The target was a bacterial tail fiber protein, possibly a single domain of it.

Target sequence: MKPFLGQIETFGFNFALRYWEKCEGQILQINNNTALFALLGTKYGGDGRTTFGLPDLRDDNSPLETPCIAIQGVFPSRH

Starting antibody Fv, with heavy (HC) and light (LC) chains each numbered sequentially: VH: EVQLVESGGGLVQPDGSLRLSCAVSGYSDISKLNMNWIRQTPGKGLEWVASVTIDGSTLYNPSVKGRITISRDGSKNTFYLQMNSLRAEDTAVYYCAKDNIELTGLALDVWGQGTLVTVSS VL: DIQLTQSPSSLSASVGDRVTITCRASKSLYYDGQNWLNWYQQKPGRAPKLLIYAASSLQSGVPSRFSGSGSGTDFTLTISSLQPEDFATYYCQQRRTTRPTFGQGTKVEIK

Co-folded model of the target and the binder:
């Protein structure tokens, strides 16, 4: 049931599921989200010292779809 | 002690191009600065245009998508805003402004004095 | 995008008066444990200058007569005793998202 942390999925409804956040470019504090910051860095914004950003994937041409990112979940490992 | 100086503004024809510069003094490694371009008009007030993060990632206001590119050159301690396909609505004073390096918050703590871009009708 | 609406658009006040300016956001700016709202001062012909960050934190070098308050969608900038050098336009800004937006500004004129 838990996603991989940082996983991005598009849903057919207009709300975010538990463990997910809509991809609307939100700014997050690094101290509250250290594992997610290790994955994303400042790729989507923020200052990289105390803040970072989530992607903004909203598309006015696809209003029926809701892109979301997992802000909690299983940390993806590299082999 | 960090100072930002914009240059490169001027009068330009519609559909023309212009490159703005933001020269940084008082800071030795501009790759550790989050830089933003903000423009100001009487009609729209202050409007965010573009940012470049410390990772080198770039972000753009959708209103300028595809026409504007932000970049940096550490050897010249300078950030750039390349503006193409200029329109009348791009007429504004353009500022560069850096994000603070404080422990909390996210705010524009140092601004340049601005450079005027005028797109003739 | 998050819209910020300031009130009033302009005001006139005397030196020594207490001045309040409000900023209302179309969406809560309280997110991830912080209110992502800043205040700037801009004098004619000059760039904006940061006054308040994180809704209520005073920027270094800003006089203590400036204060910020509020949370969520409603924020206030207060000048406790207006000085001649405070006559300027004041802007709020949100940083809740990677697409920052500004209020339309409040012009403060001295009578």
């Amino acid at each position: 049931m838990k996603p991989f942390l940082g996983q991005i999925e598009t849903f057919g409804f207009n709300f975010a599921l538990r463990y997910w956040e809509k991809c609307e470019g939100q700014i997050l504090q690094i101290n509250n989200n250290t594992a997610l910051f290790a994955l994303l860095g400042t790729k989507y914004g923020g200052d990289g010292r105390t803040t970072f950003g989530l992607p903004d994937l909203r598309d006015d041409n696809s209003p029926l779809e809701t892109p979301c990112i997992a802000i909690q979940g299983v940390f993806p490992s590299r082999h | 002690e960090v100072q930002l100086v914009e240059s490169g503004g001027g009068l330009v024809q519609p559909d023309g191009s212009l490159r703005l510069s933001c020269a940084v003094s008082g800071y030795s490694d501009i790759s550790k600065l989050n830089m933003n371009w903000i423009r100001q008009t009487p009609g729209k007030g202050l409007e965010w245009v573009a940012s470049v993060t410390i990772d080198g990632s770039t972000l753009y206001n959708p209103s300028v998508k595809g026409r504007i590119t932000i970049s940096r050159d550490g050897s010249k301690n300078t950030f750039y805003l390349q503006m193409n396909s200029l329109r009348a609505e791009d007429t504004a004073v353009y500022y560069c402004a850096k994000d603070n390096i404080e422990l909390t918050g996210l705010a524009l703590d140092v601004w340049g004095q601005g450079t005027l871009v005028t797109v003739s009708s | 995008d998050i819209q910020l609406t300031q009130s009033p658009s302009s005001l006139s006040a005397s030196v020594g008066d207490r001045v309040t300016i409000t900023c209302r956001a179309s969406k809560s700016l309280y997110y991830d444990g912080q209110n992502w709202l800043n205040w700037y001062q801009q004098k004619p012909g000059r760039a904006p200058k940061l006054l308040i960050y994180a809704a209520s934190s005073l920027q270094s070098g800003v006089p203590s007569r400036f204060s910020g308050s509020g949370s969520g969608t409603d924020f206030t900038l207060t000048i406790s005793s207006l000085q001649p050098e405070d006559f300027a336009t004041y802007y709020c800004q949100q940083r809740r998202t990677t697409r920052p937006t500004f209020g339309q500004g409040t012009k403060v004129e001295i009578k």

All structures and binding effects were predictions from computer-modelled interfaces, not measurements.

With HC Glu102 to Pro, HC Leu103 to Tyr and HC Leu106 to Phe, the complex was predicted to form far less readily than with the starting design. HC Leu106 had rested against target Ile27 and Asp47, while the other two residues only grazed target Thr50. The variant could not be placed reliably, although proline may have distorted CDR-H3. The starting design remained the current lead.

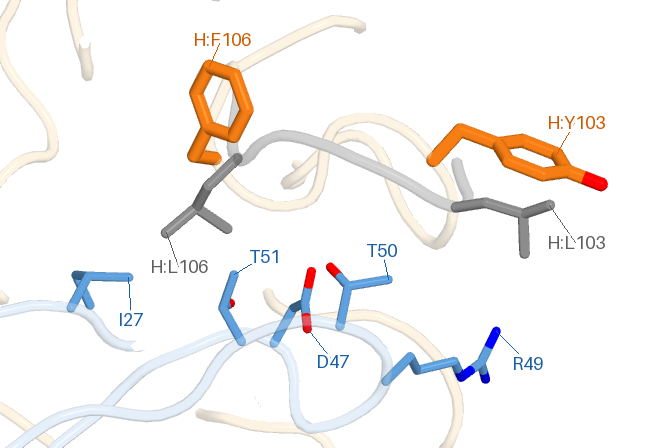
HC Leu106 to Phe and HC Leu103 to Tyr near target Ile27, Asp47 and Thr50, with old side chains gray, new ones orange and target residues blue. These views use one predicted model apiece and draw its polar contacts as dashes; the text goes by what most predictions agree on, which may be fewer bonds.

Swapping HC Ile54 to Val and LC Gln34 to Glu gave a weaker predicted binder. The isoleucine had lain against target Gly48, and the glutamine had brushed target Gln29. No dependable pose emerged to explain the loss, though valine may have been too short.

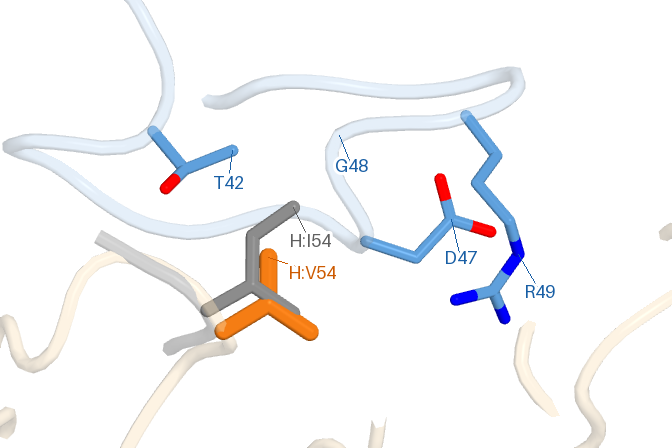
HC Ile54 to Val near target Asp47, Gly48 and Arg49.

The variant with HC Leu59 to Lys, HC Ile101 to Tyr and HC Glu102 to Asp looked like a large step backward in the model. The leucine had met target Tyr44 and the isoleucine target Arg49. The new pose was uncertain, but lysine plausibly suited an aromatic neighbor less well than leucine did.

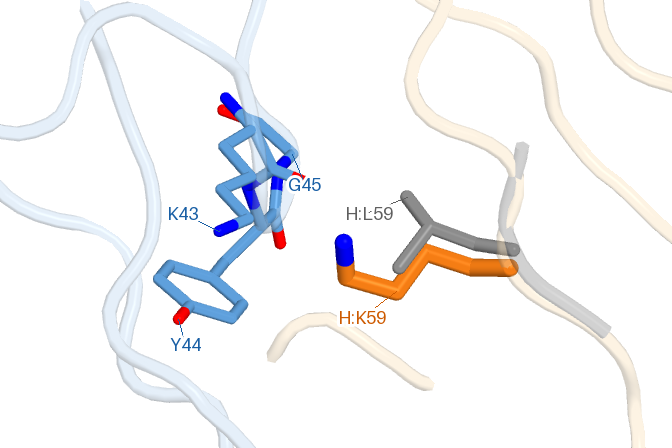
HC Leu59 to Lys, overlaid on the earlier pose, beside target Lys43, Tyr44 and Gly45.

With HC Asn34 to Asp, LC Tyr31 to Trp and LC Asp32 to Trp, the predicted hold on the target was much weaker. HC Asn34 had hydrogen-bonded to target Gly46 beside Asp47, where added negative charge could be repelled. LC Asp32 had bonded to target Gln29, Asn32 and Asn33, a network tryptophan was unlikely to reproduce. The variant's own contacts were unresolved.

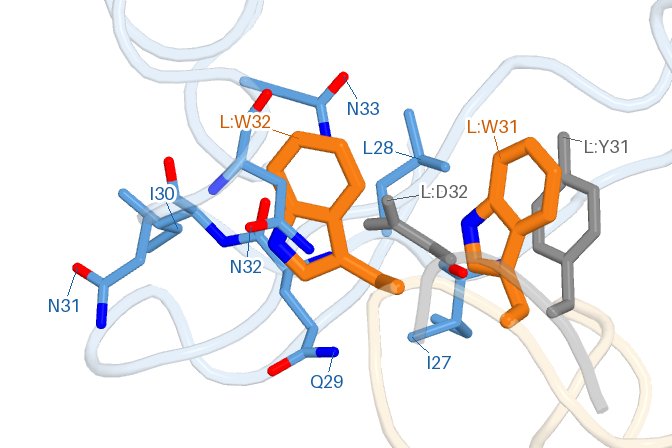
LC Asp32 to Trp and LC Tyr31 to Trp, overlaid on the earlier pose, near target Leu28, Gln29, Asn32 and Asn33.

After LC Asp32 to His, LC Arg96 to Ser and LC Arg99 to Glu, the complex was expected to form far less readily. No reliable pose was found. The edits put the aspartate's hydrogen bonds at risk and turned LC Arg99's salt bridge with target Asp56 into a possible repulsion.

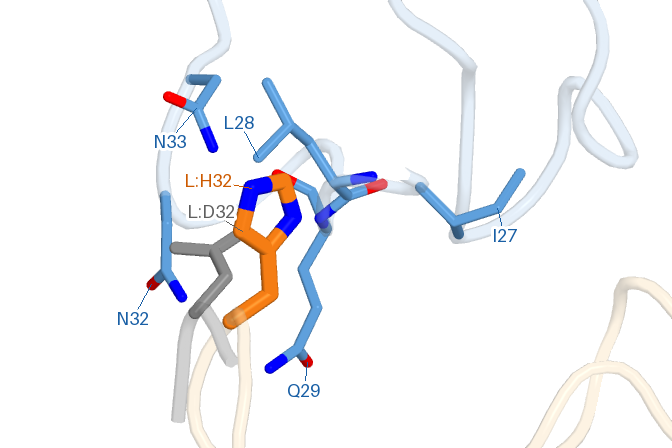
LC Asp32 to His, overlaid on the earlier pose, near target Gln29, Asn32 and Asn33.

Swapping HC Leu106 to Phe and LC Thr98 to Tyr gave a stronger predicted binder. Phenylalanine retained target Ile27 and Asp47 and added Gly46, whose exposed backbone may suit a flat ring. Tyrosine kept the backbone bond to target Gly25 and traded Ile27 for Tyr44, Pro55 and Asp56. This variant became the current lead. Since the first variant also carried HC Phe106, its loss probably involved its other edits.

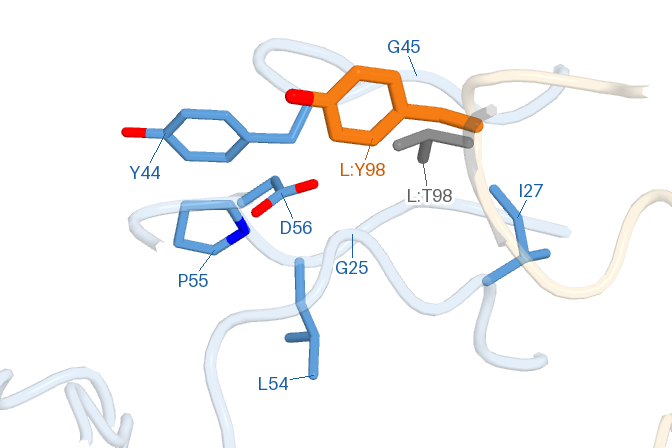
LC Thr98 to Tyr near target Gly25, Tyr44, Pro55 and Asp56.

The variant with HC Ser57 to Gly, HC Ile101 to Glu and LC Thr97 to Arg looked like a step backward in the model. Glycine gave up contact with target Lys43, and glutamate lay along target Arg49 without forming a salt bridge. Arginine paired with target Glu24 but also approached Arg58, which may have offset that gain.

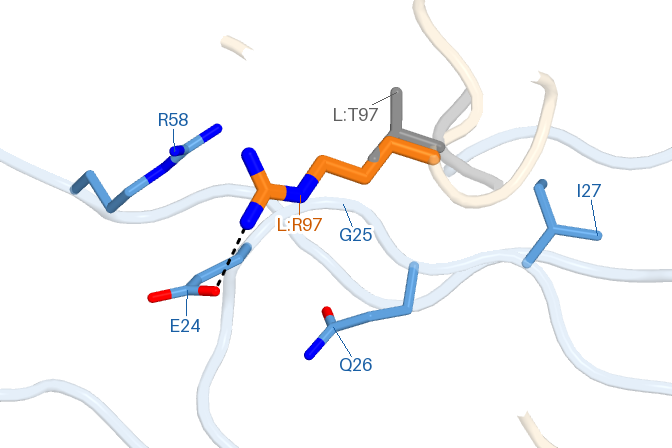
LC Thr97 to Arg near target Glu24, Gly25 and Arg58.

With HC Asn100 to Phe, LC Tyr31 to Leu and LC Thr97 to Ser, the predicted hold was much weaker. Leucine still met target Gln26 and Leu28 but lost tyrosine's hydrogen bond to Glu21, and serine loosened contact with Gly25. These losses may have outweighed a new bond from the HC Phe100 backbone to target Arg49.

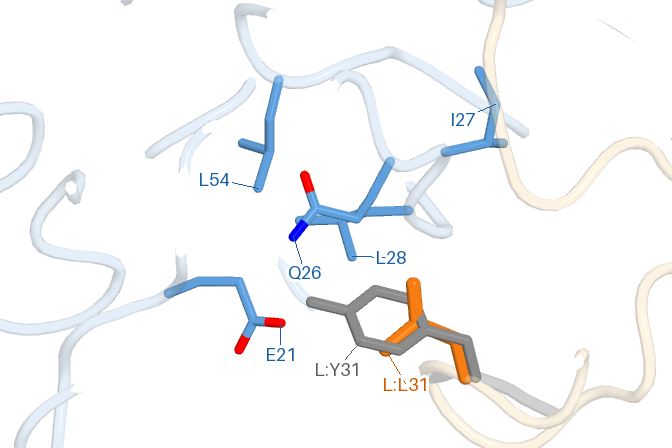
LC Tyr31 to Leu near target Glu21, Gln26 and Leu28.

After HC Tyr27 to His and HC Leu103 to Gln, the complex was expected to form less readily. Slight contacts with target Arg49 and Thr50, respectively, disappeared. The effect may have been indirect, since HC Phe106 also lost target Ile27.

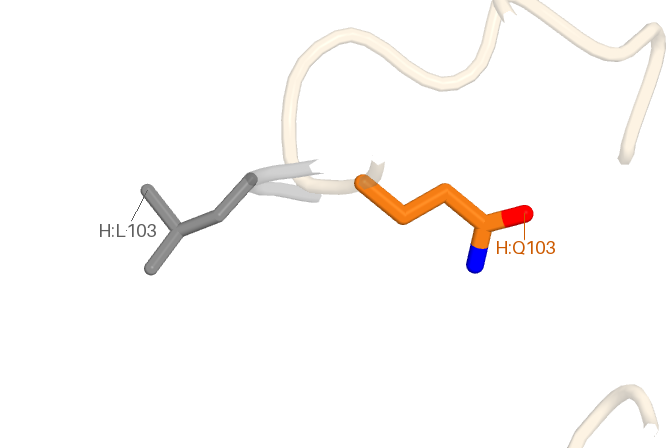
HC Leu103 to Gln, with the old binder overlaid on the new pose and no target residue near enough to draw.

Swapping HC Asp55 to Glu, HC Leu103 to Arg and LC Tyr98 to Thr gave a stronger predicted binder. The longer glutamate kept the hydrogen bonds to target Thr42 and reached Gly41. Arginine bonded to the target Arg49 backbone and settled against Thr50, which leucine had only skimmed. The restored threonine regained target Ile27. Individual contributions were not separable, and all three edits passed into the current lead.

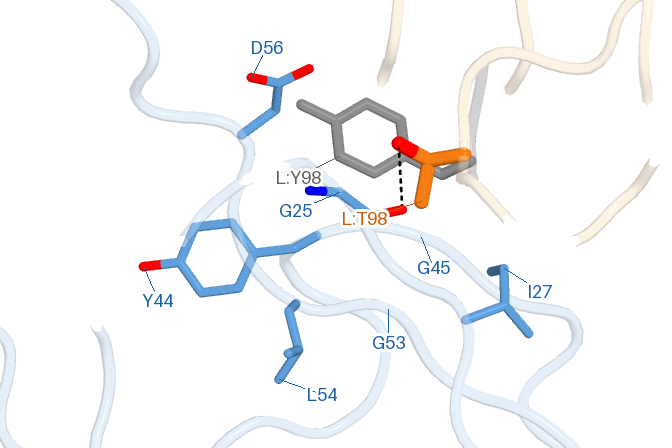
LC Tyr98 to Thr near target Gly25, Ile27, Tyr44 and Asp56.

The variant with HC Lys32 to Arg, HC Leu59 to Trp and HC Asn100 to Ser looked like a large step backward in the model. Arginine kept the backbone bond to target Arg49 but brought like charges together. Tryptophan touched the same target Tyr44 and Gly45 as leucine, yet nearby HC Thr53 and HC Ser57 lost target Thr42 and Lys43, suggesting that its bulk displaced CDR-H2.

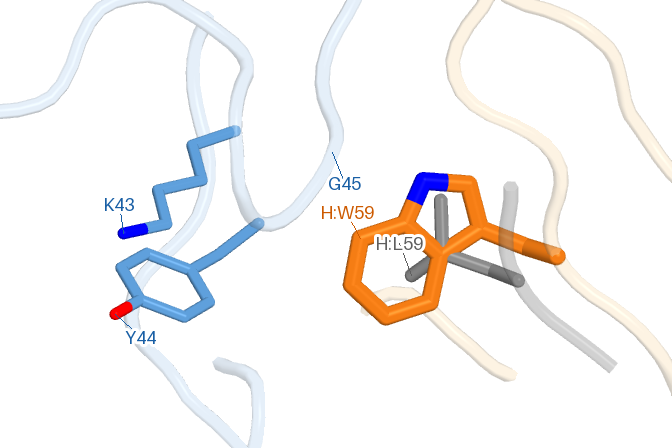
HC Leu59 to Trp beside target Lys43, Tyr44 and Gly45.

With HC Glu55 to Thr, HC Leu59 to Lys and LC Asp32 to Gly, the predicted hold was much weaker. The pose was indeterminate, but the edits removed carboxylates that had bonded to target Thr42 and to Asn32 and Asn33, possibly loosening both chains at once.

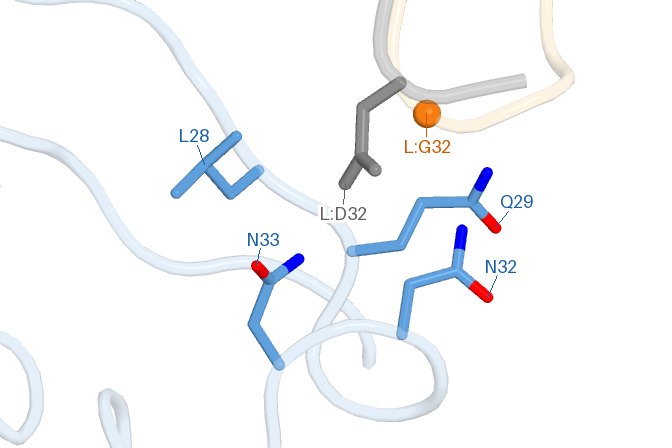
LC Asp32 to Gly, overlaid on the earlier pose, near target Gln29, Asn32 and Asn33.

After HC Asp99 to Tyr, HC Asn100 to Leu and HC Phe106 to Met, the complex was expected to form far less readily. Methionine kept target Ile27, Gly46 and Thr51 but lost Asp47. The other two positions had been marginal contacts, so they may have mattered through the shape of CDR-H3.

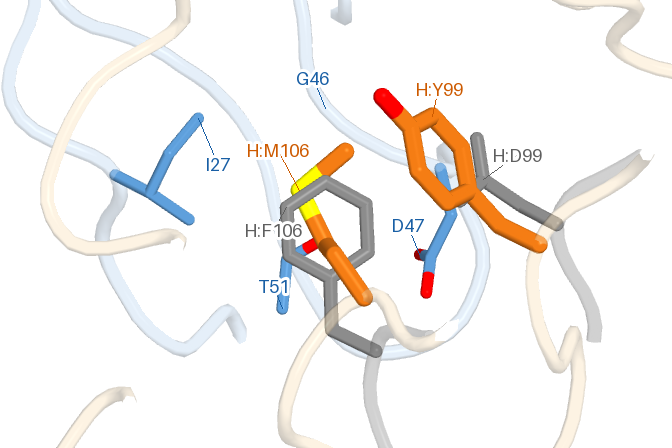
HC Phe106 to Met and HC Asp99 to Tyr near target Ile27, Gly46, Asp47 and Thr51.

Swapping HC Ile101 to Pro, LC Asp32 to Ser and LC Trp36 to Tyr gave a much weaker predicted binder. No trustworthy pose was obtained. Proline lacks a backbone NH and might have broken the isoleucine's bond to target Arg49, while tyrosine offered less surface than tryptophan to target Ile27, Gln29 and Thr51.

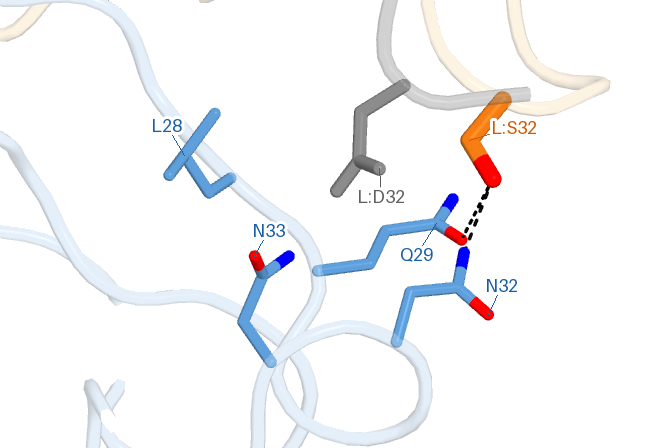
LC Asp32 to Ser near target Gln29, Asn32 and Asn33.

The variant with HC Ile101 to Trp and LC Gly33 to Ser looked like a large step backward in the model. Its placement was too uncertain to explain this. Tryptophan may have crowded target Arg49, or the glycine near target Gln29 may have permitted a necessary turn.

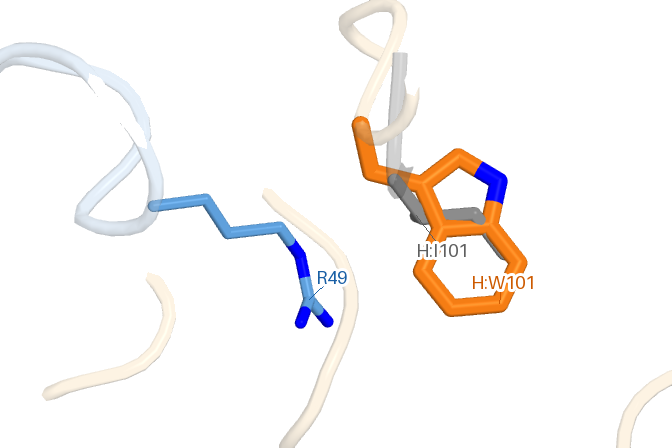
HC Ile101 to Trp beside target Arg49.

With HC Ile54 to Trp and LC Thr98 to Met, the predicted hold was much weaker, and the pose was unresolved. LC position 98 had already accepted tyrosine, so crowding by tryptophan at target Gly48 seemed the likelier cause.

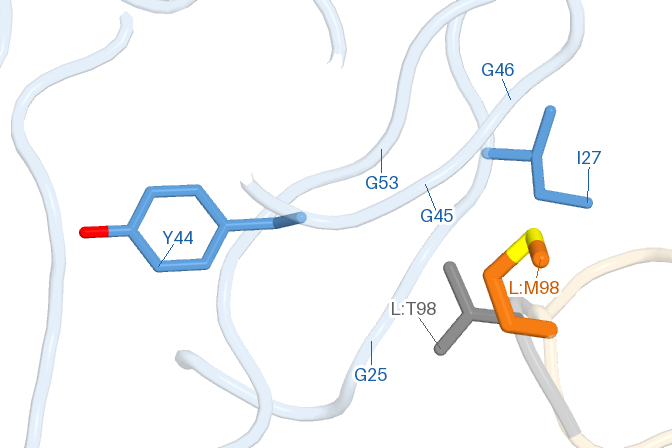
LC Thr98 to Met near target Gly25, Ile27 and Tyr44.

After HC Ile54 to Thr, HC Glu55 to Asp and HC Phe106 to Leu, the complex was expected to form far less readily. Threonine exchanged contact with target Gly48 for a bond to the Asp47 backbone. The two reversions lost target Gly41 and Thr51, and HC Arg103 lost its bond to target Arg49, consistent with a looser fit.

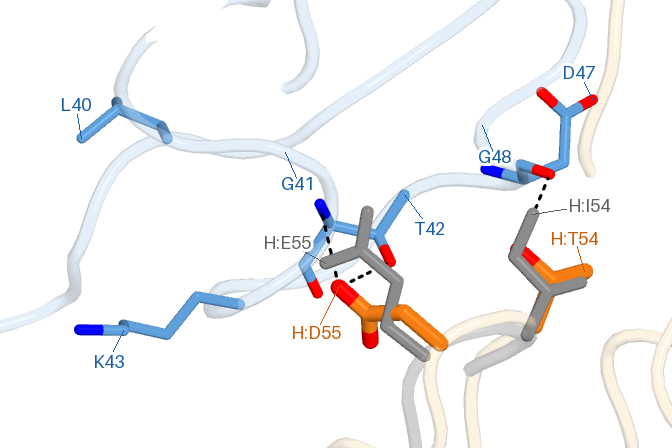
HC Glu55 to Asp and HC Ile54 to Thr near target Gly41, Thr42, Asp47 and Gly48.

The best design differed from the start by HC Asp55 to Glu, HC Leu103 to Arg and HC Leu106 to Phe. It had a confidently modelled interface and was predicted to bind far better.

Final sequence: VH: EVQLVESGGGLVQPDGSLRLSCAVSGYSDISKLNMNWIRQTPGKGLEWVASVTIEGSTLYNPSVKGRITISRDGSKNTFYLQMNSLRAEDTAVYYCAKDNIERTGFALDVWGQGTLVTVSS VL: DIQLTQSPSSLSASVGDRVTITCRASKSLYYDGQNWLNWYQQKPGRAPKLLIYAASSLQSGVPSRFSGSGSGTDFTLTISSLQPEDFATYYCQQRRTTRPTFGQGTKVEIK

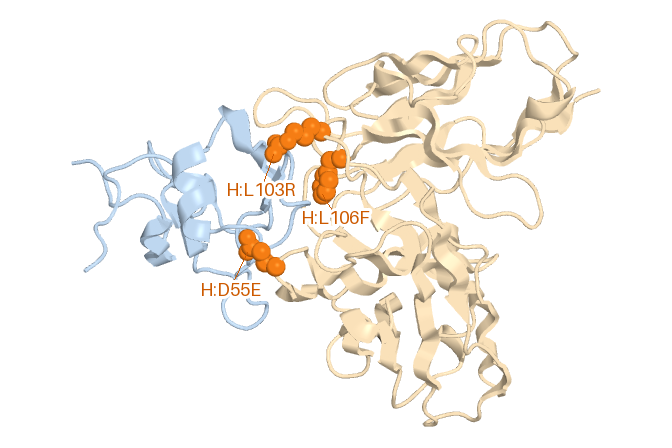
The final complex, with the target pale blue, the binder pale orange and side chains differing from the start as orange spheres.

The predictions favored a heavy chain fitted closely to the target loop from Gly41 to Thr50. This meant glutamate at HC 55 for Thr42, a long hydrogen-bond donor at HC 103 for the Arg49 backbone, and phenylalanine at HC 106 across Ile27, Gly46, Asp47 and Thr51. Medium aliphatic residues were preferred at HC Ile54, Leu59 and Ile101, against target Gly48, Tyr44 and Arg49.

On the light chain, the predictions favored keeping LC Asp32 for target Gln29, Asn32 and Asn33, LC Tyr31 for Glu21, and LC Trp36 for Ile27, along with the backbone bonds from LC 96 and 98 to target Ile27 and Gly25. They disfavored replacing LC Asp32, putting bulky or charged side chains at those aliphatic positions, adding proline to CDR-H3, and placing further positive charge close to the target's arginine side chains. Every variant combined several edits, so these preferences remained inferences.